# Mutating a minibinder against a SipL SPOCS domain-containing protein

The target is a SipL SPOCS domain-containing protein from Eubacteriales.

Target sequence: MTENIVTTRLKGSGVDIIKKKIILAPPDKDAIIKITDRKDEIIIESAEVVKHGDYAIVKGYLNKSITYNTANKEQFKKLIGNEEDKDVNYRTLSSKLEIVVADGVVRHTTTWIPFEILVFIEGASEDDKVIIENKSIKSLCDNDEEVKYKSITGILVQDIINVDVTVIKQGDNYGQEF

Starting binder: MSRFEKIKEIIEEFLKGKITLKEAFKIFQELLIEFAQAASYDLSPKELKEIQAALLQLVEEYDFLKKEILKE

Modelled complex:
């Protein structure tokens, strides 16, 4: 009878930095008036200890869903009486007018941004099990604007993805998640 | 001194051989986590721009350390 081997749970945290520009390209005749919703979902594809140990690698995707409103450029300018002003700030104008009725379109787009987080976990070995305990995102996003016109062209993604992991040494019969 | 300057110092110490790759990555990762936690607070526009600028420069250095670790 072999002695029981007390296996340990090794814990670590890791981050990845995502820097991307998402360009929103409605039809040429439309202007983006407002981004109305941004939804982020972190999708873990795999988590495993690297071949030489001491690190876990967590791979996945950041699913960004963006909802935004557009309006026809010429119609919107006519409603506000500013047809010759090429410096119209559609974002600022929308917020200042309080009551501007224009025929608009609600638009949606989704993108998947891959990430790869390397987590230092001293003592982890290749065949050890990796459990994701927590995942979170902190977005420092701002709208990408053309300074002179202050029109919306997209979203600048500056995101920090954090994961907390537990590595279970091989031979541990903990298959439980909490 | 900014958190960015601390991170650049760690990269320099690694390149000079003063710390190991594991030590450099561990410290870098801890500073990034601390940095992400700081970004969760209410920040002035100036502080937010400083954090955004730091993230822009950190991506290349972090990717460098990841590549070096994965070579082994």
């Amino acid at each position: 009878m072999t002695e029981n081997i007390v296996t340990t749970r090794l814990k670590g945290s890791g981050v990845d930095i995502i820097k991307k520009k998402i360009i929103l390209a409605p039809p040429d005749k439309d202007a983006i008036i407002k981004i109305t919703d941004r939804k982020d979902e972190i999708i873990i594809e795999s988590a495993e200890v690297v071949k030489h140990g001491d690190y876990a690698i967590v791979k996945g995707y950041l699913n960004k869903s963006i909802t935004y409103n557009t309006a026809n450029k010429e119609q919107f300018k006519k409603l506000i009486g500013n047809e010759e002003d090429k410096d119209v700030n559609y974002r600022t104008l929308s917020s200042k007018l309080e009551i501007v009725v224009a025929d608009g379109v609600v638009r949606h787009t989704t993108t998947w941004i891959p990430f790869e987080i390397l987590v230092f976990i001293e003592g982890a070995s290749e065949d050890d099990k990796v459990i994701i305990e927590n995942k979170s995102i902190k977005s420092l996003c701002d709208n990408d604007e053309e300074v002179k016109y202050k029109s919306i062209t997209g979203i600048l993604v500056q995101d920090i993805i954090n994961v907390d992991v537990t590595v279970i040494k091989q031979g541990d019969n903990y298959g439980q998640e909490f | 001194m900014s958190r960015f300057e601390k991170i650049k110092e760690i990269i320099e110490e690694f390149l000079k051989g003063k710390i190991t790759l594991k030590e450099a990555f561990k410290i870098f990762q801890e500073l990034l986590i601390e940095f992400a936690q700081a970004a969760s607070y209410d920040l002035s526009p100036k502080e937010l721009k400083e954090i955004q600028a730091a993230l822009l420069q950190l991506v290349e250095e972090y990717d460098f350390l990841k590549k070096e670790i994965l070579k082994e």

All structures and outcomes here are computed predictions, and none has been tested experimentally.

## Candidate 1

The binder mutation is serine 40 to aspartate, in a loop where the serine grazes the target's Lys138. The modelled interaction is essentially unchanged, so the starting design remains the incumbent. Asp40 rests against Lys138, but a few contacts elsewhere disappear, possibly offsetting any gain.

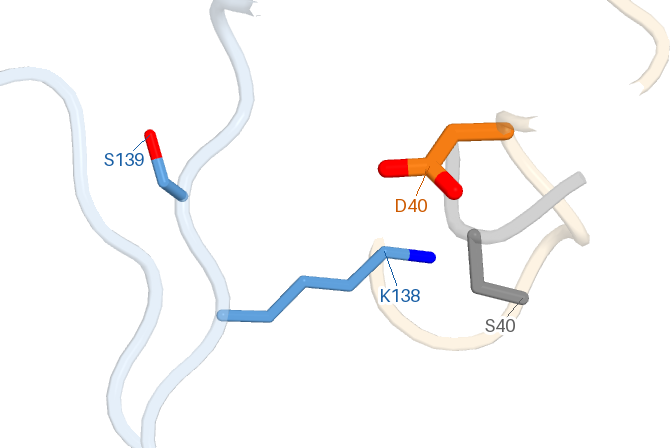
Serine 40 to aspartate, with the old binder overlaid on the new pose, the old side chain gray, the new one orange, and target Lys138 and Ser139 blue. The close-ups each come from a single predicted structure, whose polar contacts are dashed; a bond that most other predictions lack is treated as absent in the text.

## Candidate 2

The binder's third helix takes two mutations, valine 59 to threonine and leucine 70 to glutamate. Val59 sits against target Ile17, while Leu70 skims target Val50, Glu116 and Leu118.

The calculation disfavors the pair, and both are dropped. Thr59 hardly reaches Ile17, and Glu70 meets target Ile57 but lies near the negative Glu116. Lost hydrophobic packing and charge repulsion could each contribute.

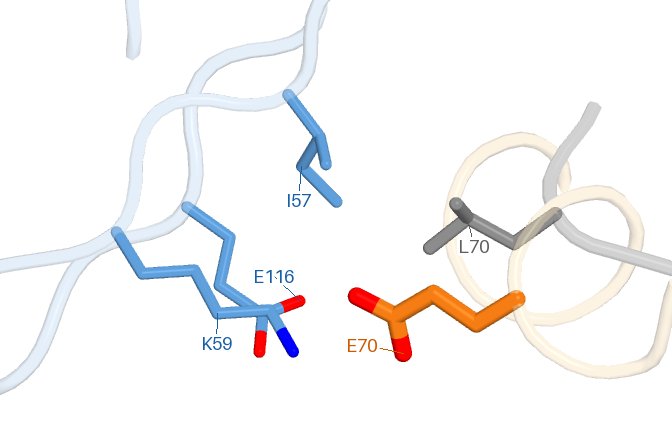
Leucine 70 to glutamate, old binder overlaid on the new pose, with target Ile57, Lys59 and Glu116.

## Candidate 3

In the binder's second helix, the mutation is glutamine 29 to arginine. Gln29 hydrogen-bonds to the backbone of target Ser13 and touches target Gly14. The modelled interaction gets weaker, so glutamine stays. Arg29 cannot be placed reliably, which leaves the cause unclear.

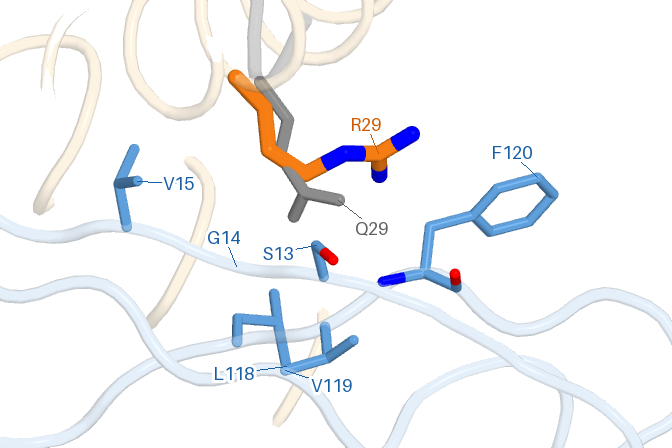
Glutamine 29 to arginine, with target Ser13 to Val15 and Leu118 to Phe120.

## Candidate 4

This candidate combines phenylalanine 25 to aspartate and leucine 55 to valine. On the second helix, Phe25 lies against target Tyr55, Leu118 and Phe120. On the third, Leu55 meets target Ile17, Leu140 and Ile160.

The combination is strongly disfavored by the calculation and is discarded. Neither new residue has a dependable pose. Putting a charge on a hydrophobic patch is probably costly, as is shortening a packed side chain, but their effects cannot be separated.

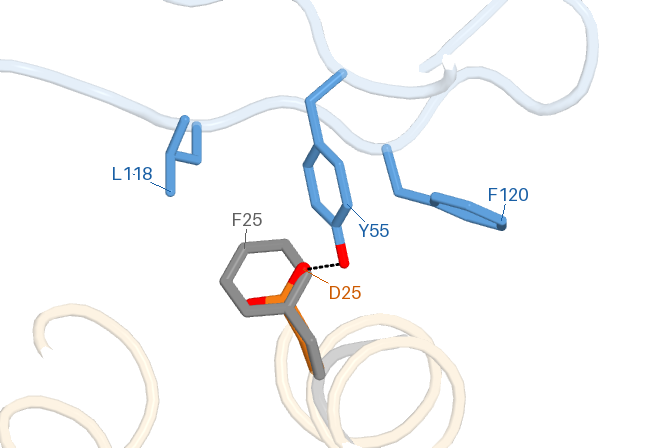
Phenylalanine 25 to aspartate, with target Tyr55, Leu118 and Phe120.

## Candidate 5

Next is valine 59 to lysine, replacing a side chain that leans on target Ile17. The modelled interaction gets stronger, making this the incumbent.

Lys59 still touches Ile17, hydrogen-bonds to its backbone, and forms a salt bridge with target Asp16. Lysine likely suits the spot because its hydrocarbon stem preserves packing while its charged tip reaches polar partners.

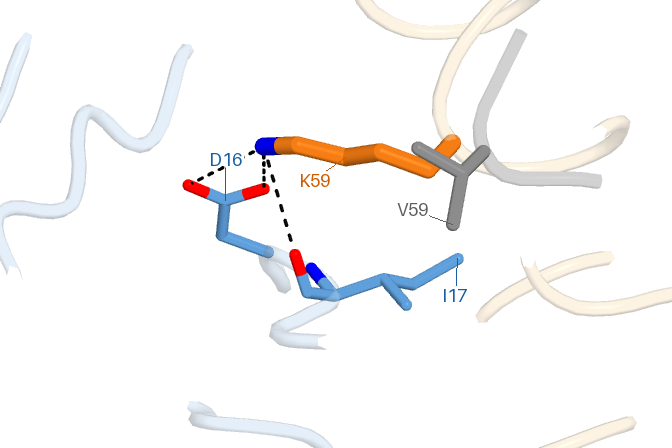
Valine 59 to lysine, with target Asp16 and Ile17.

## Candidate 6

Two neighbors change: leucine 58 to methionine and lysine 59 to tyrosine. Leu58 only brushes target Ile17, whereas Lys59 engages both target Asp16 and Ile17.

The calculation disfavors this candidate, and the incumbent stands. Met58 finds no lasting contact. Tyr59 keeps the Ile17 packing but lacks the salt bridge and backbone hydrogen bond, a plausible source of the loss.

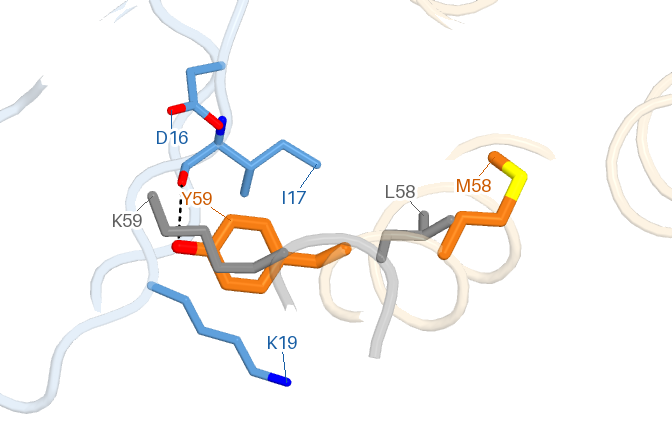
Lysine 59 to tyrosine and leucine 58 to methionine, with target Asp16, Ile17 and Lys19.

## Candidate 7

On the second helix, leucine 32 to phenylalanine enlarges a residue that touches target Val15. It is favored by the calculation and carried forward. Phe32 covers target Asp16 as well as Val15, and binder Ile33 now meets Val15 too, suggesting that broader coverage of this strand helps.

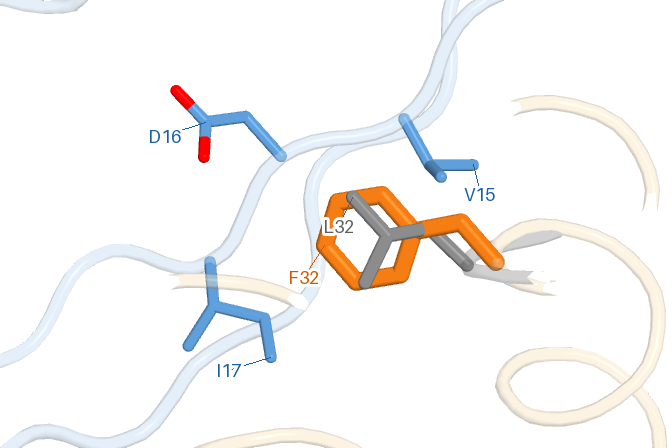
Leucine 32 to phenylalanine, with target Val15, Asp16 and Ile17.

## Candidate 8

Phenylalanine 4 to leucine alters a first-helix position with no persistent target contact. The calculation is indifferent, so Phe4 stays. Leu4 also keeps clear of the target, consistent with a tolerated hydrophobic swap outside the interface.

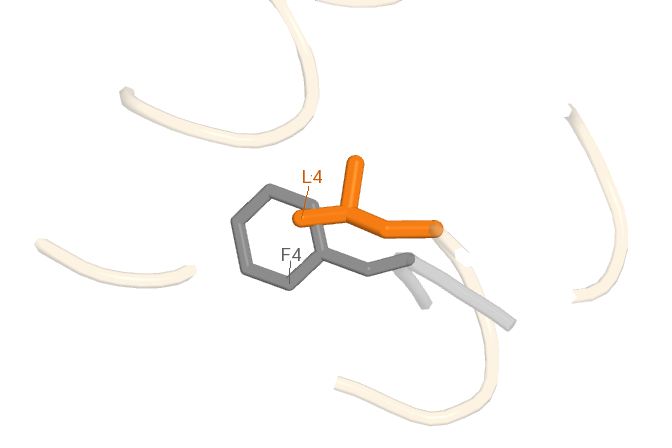
Phenylalanine 4 to leucine, with no target residue near enough to draw.

## Candidate 9

The mutation is phenylalanine 64 to serine, at a third-helix position that makes no regular contact with the target. The modelled interaction weakens, and Phe64 is retained.

Ser64 does not engage the target either, and binder Lys66 even gains a salt bridge to target Asp16, so the contacts do not explain the result. The ring may support the binder's own fold.

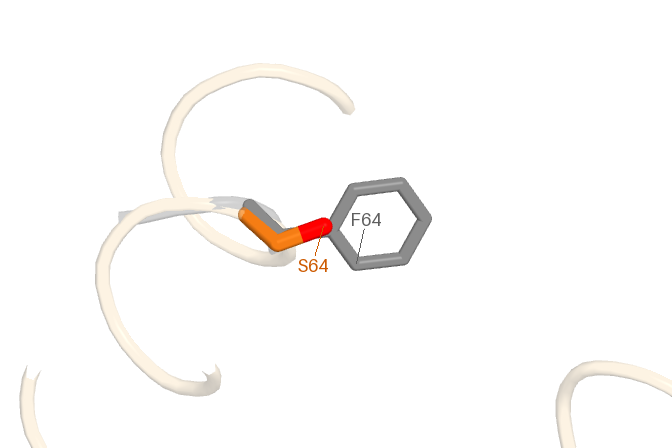
Phenylalanine 64 to serine, with no target residue close enough to show.

## Candidate 10

Here the third helix receives leucine 48 to methionine and tyrosine 62 to methionine. Leu48 grazes target Leu140. Tyr62 lies against target Asp16 and hydrogen-bonds to the backbone of target Leu118.

The calculation favors the pair, and both join the incumbent. Met48 remains marginal and Met62 has no stable target contact, so neither offers a direct explanation. The benefit may be indirect: binder Gln29 now meets target Phe120, and binder Asp63 no longer sits near the like-charged Asp16.

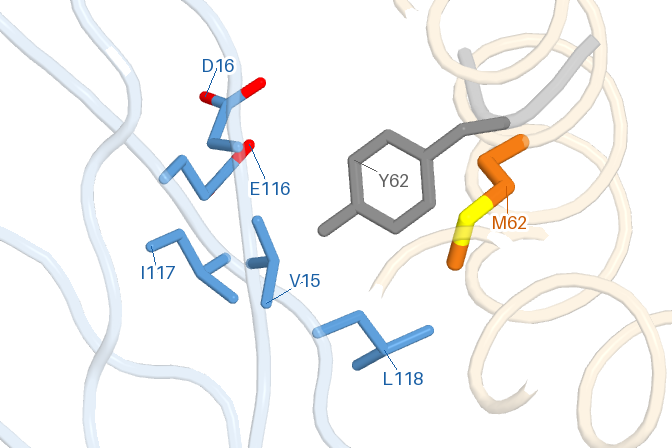
Tyrosine 62 to methionine, with target Val15, Asp16 and Glu116 to Leu118.

## Candidate 11

Serine 40 to glutamate lengthens the loop residue that lightly touches target Lys138. The modelled interaction holds about level, and serine remains. Glu40 settles against Lys138, a contact that apparently adds little.

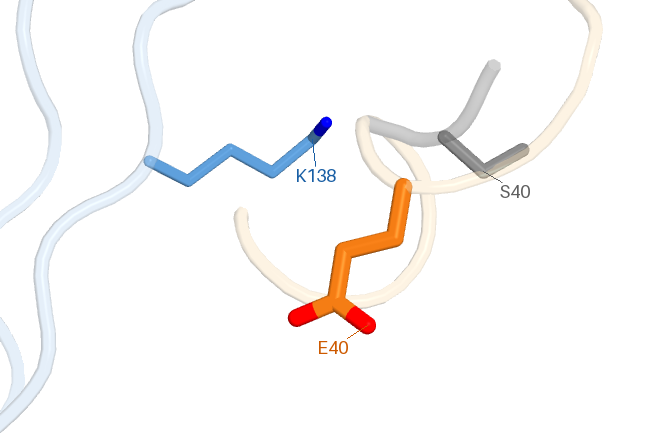
Serine 40 to glutamate, with target Lys138.

## Candidate 12

This candidate pairs phenylalanine 32 to methionine with glutamate 72 to glutamine. Phe32 now spans target Val15, Asp16 and Ile17. Glu72, the binder's last residue, touches target His52 and bonds to it through its own backbone.

The modelled interaction gets stronger, and both mutations are kept. Met32 covers the same residues, while Gln72 largely lets go of His52. New hydrogen bonds link the binder's Ala36 backbone to target Lys138, and binder Gln52 to target Gln158. Flexible methionine may let the helices seat better, though neither mutation is tested alone.

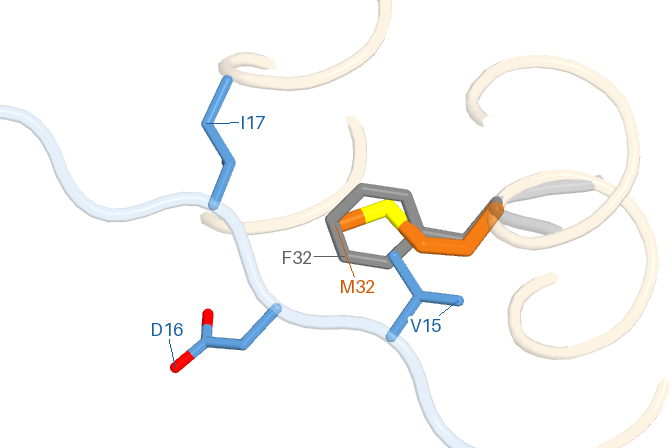
Phenylalanine 32 to methionine, with target Val15, Asp16 and Ile17.

## Candidate 13

The third-helix mutations are glutamine 52 to isoleucine and glutamate 60 to alanine. Gln52 touches target Leu140 and Gln158 and hydrogen-bonds to both, while Glu60 has no consistent target partner.

The calculation shows no real preference, so neither is adopted. Ile52 keeps the packing without the hydrogen bonds, hinting that those bonds are dispensable. Ala60 stays off the interface.

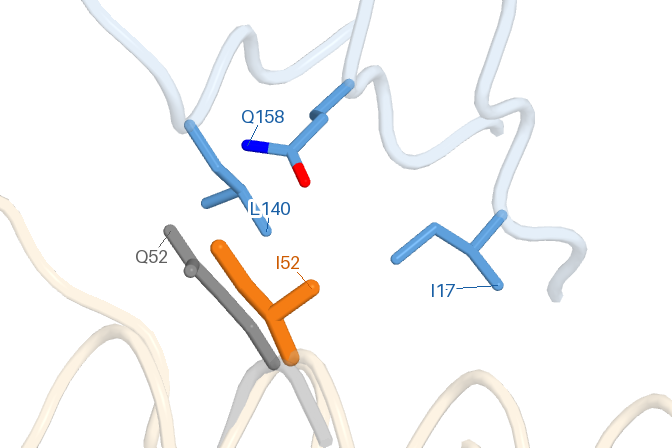
Glutamine 52 to isoleucine, with target Ile17, Leu140 and Gln158.

## Candidate 14

Glutamine 29 to lysine comes with isoleucine 69 to methionine. In the incumbent, Gln29 lies on target Val119 and Phe120 and hydrogen-bonds to the Phe120 backbone. Ile69, late in the third helix, contacts target Tyr55 and Leu118.

The modelled interaction gets much weaker, and both are dropped. Met69 keeps the same partners, but Lys29 merely skims target Ser13, and binder Phe25 loses Phe120. Given the earlier arginine result, position 29 is the likelier cause.

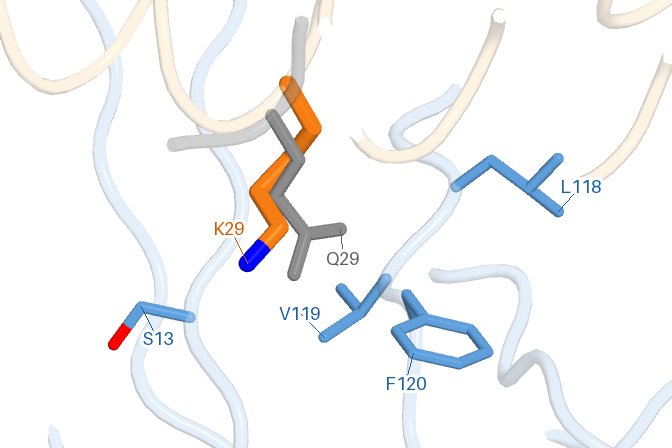
Glutamine 29 to lysine, with target Ser13, Leu118, Val119 and Phe120.

## Candidate 15

Methionine 32 to glutamine is combined with lysine 66 to leucine. Met32 covers target Val15 to Ile17. Lys66 rests on target Leu118 and holds target Glu116 by a salt bridge and a hydrogen bond to its backbone.

The calculation heavily disfavors the pair, leaving the incumbent in place. Neither replacement can be positioned with certainty. Adding polarity at 32 and removing the charge at 66 are both plausible causes.

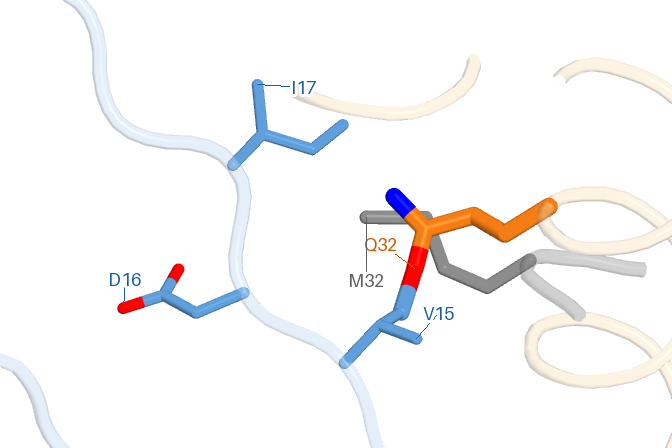
Methionine 32 to glutamine, with target Val15, Asp16 and Ile17.

## Candidate 16

Isoleucine 11 to phenylalanine changes a first-helix residue outside the interface. The modelled interaction is about the same, and Ile11 stays. Phe11 gains no target contact, which probably explains the lack of effect.

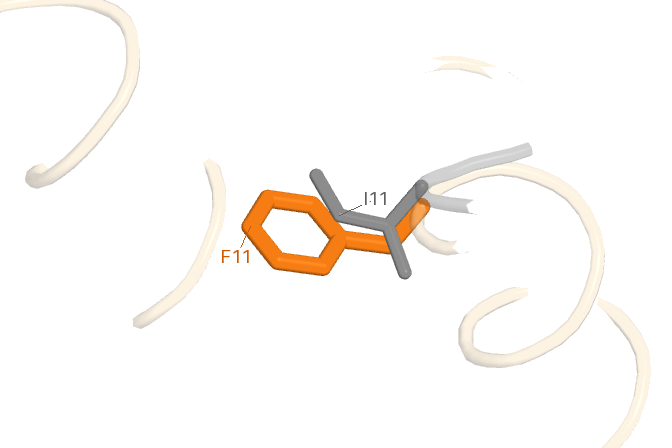
Isoleucine 11 to phenylalanine, with no target residue within drawing range.

## Candidate 17

Serine 40 to aspartate returns, now in an incumbent whose Ser40 has no lasting target contact. The calculation rates the two alike, so serine is kept. Asp40 forms a salt bridge with target Lys138, but the cost of shedding water may cancel the attraction.

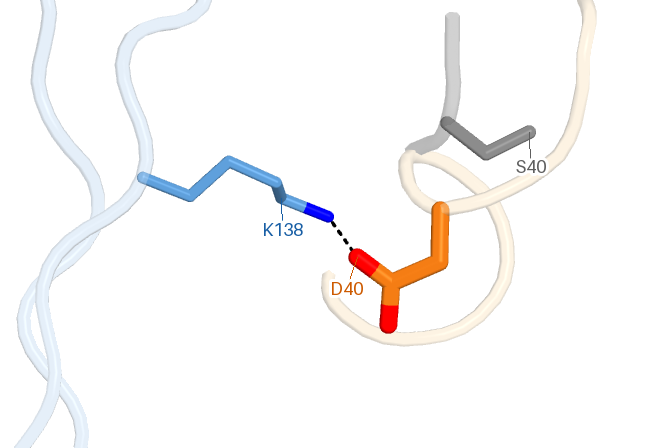
Serine 40 to aspartate, with target Lys138.

## Candidate 18

Phenylalanine 14 to glutamate replaces a first-helix residue with no sustained target contact. It is disfavored by the calculation and not kept. Glu14 finds no target partner either, and the bond from the binder's Ala36 backbone to target Lys138 disappears. Disturbed packing within the binder is a possible reason.

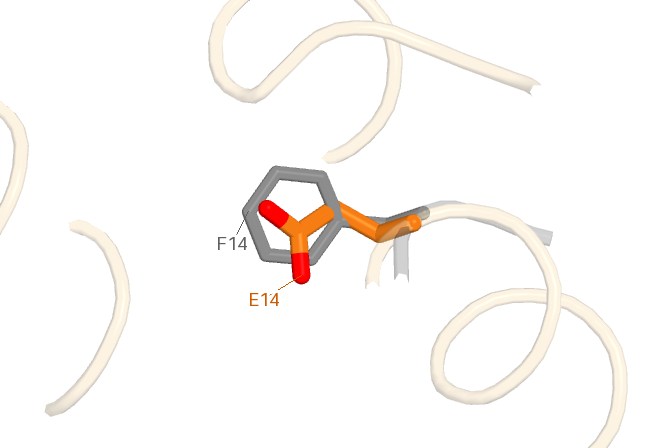
Phenylalanine 14 to glutamate, with no target residue near enough to appear.

## What the target wants

The best design is candidate 12, which the calculation favors over the start by a wide margin. It carries Met32, Met48, Lys59, Met62 and Gln72.

Final binder: MSRFEKIKEIIEEFLKGKITLKEAFKIFQELMIEFAQAASYDLSPKEMKEIQAALLQLKEEMDFLKKEILKQ

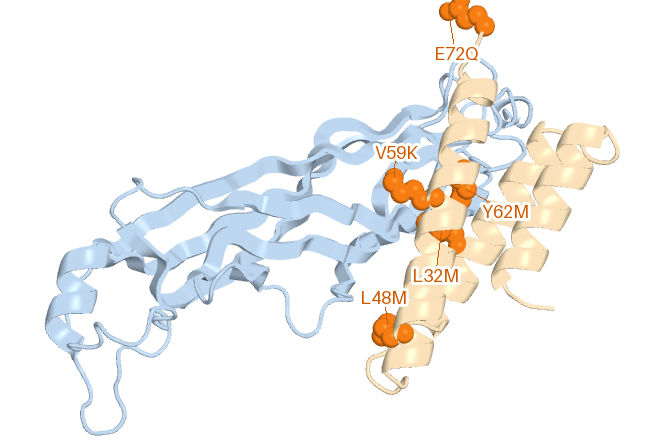
The final complex, with the target pale blue, the binder pale orange, and side chains that differ from the start as orange spheres.

The predictions favor a hydrophobic face on the binder's second and third helices. Phe25 and Ile69 cover target Tyr55 and Leu118, while Leu55 and Leu56 meet target Ile17. Position 32 does well with phenylalanine or methionine across target Val15 to Ile17.

Among polar residues, the clearest predicted gain is binder Lys59, which pairs with target Asp16 while packing against Ile17. The predictions also favor keeping binder Gln29 beside the target backbone and, less certainly, Lys66 opposite target Glu116. An acid at binder position 40 brings no computed benefit.

They argue against a positive charge at binder position 29, and against polar replacements for Phe14 or Phe64, even though those two lie outside the interface. On evidence from paired mutations only, they also discourage acids at 25 or 70, a polar residue at 32, a shorter one at 55, and giving up the lysines at 59 and 66.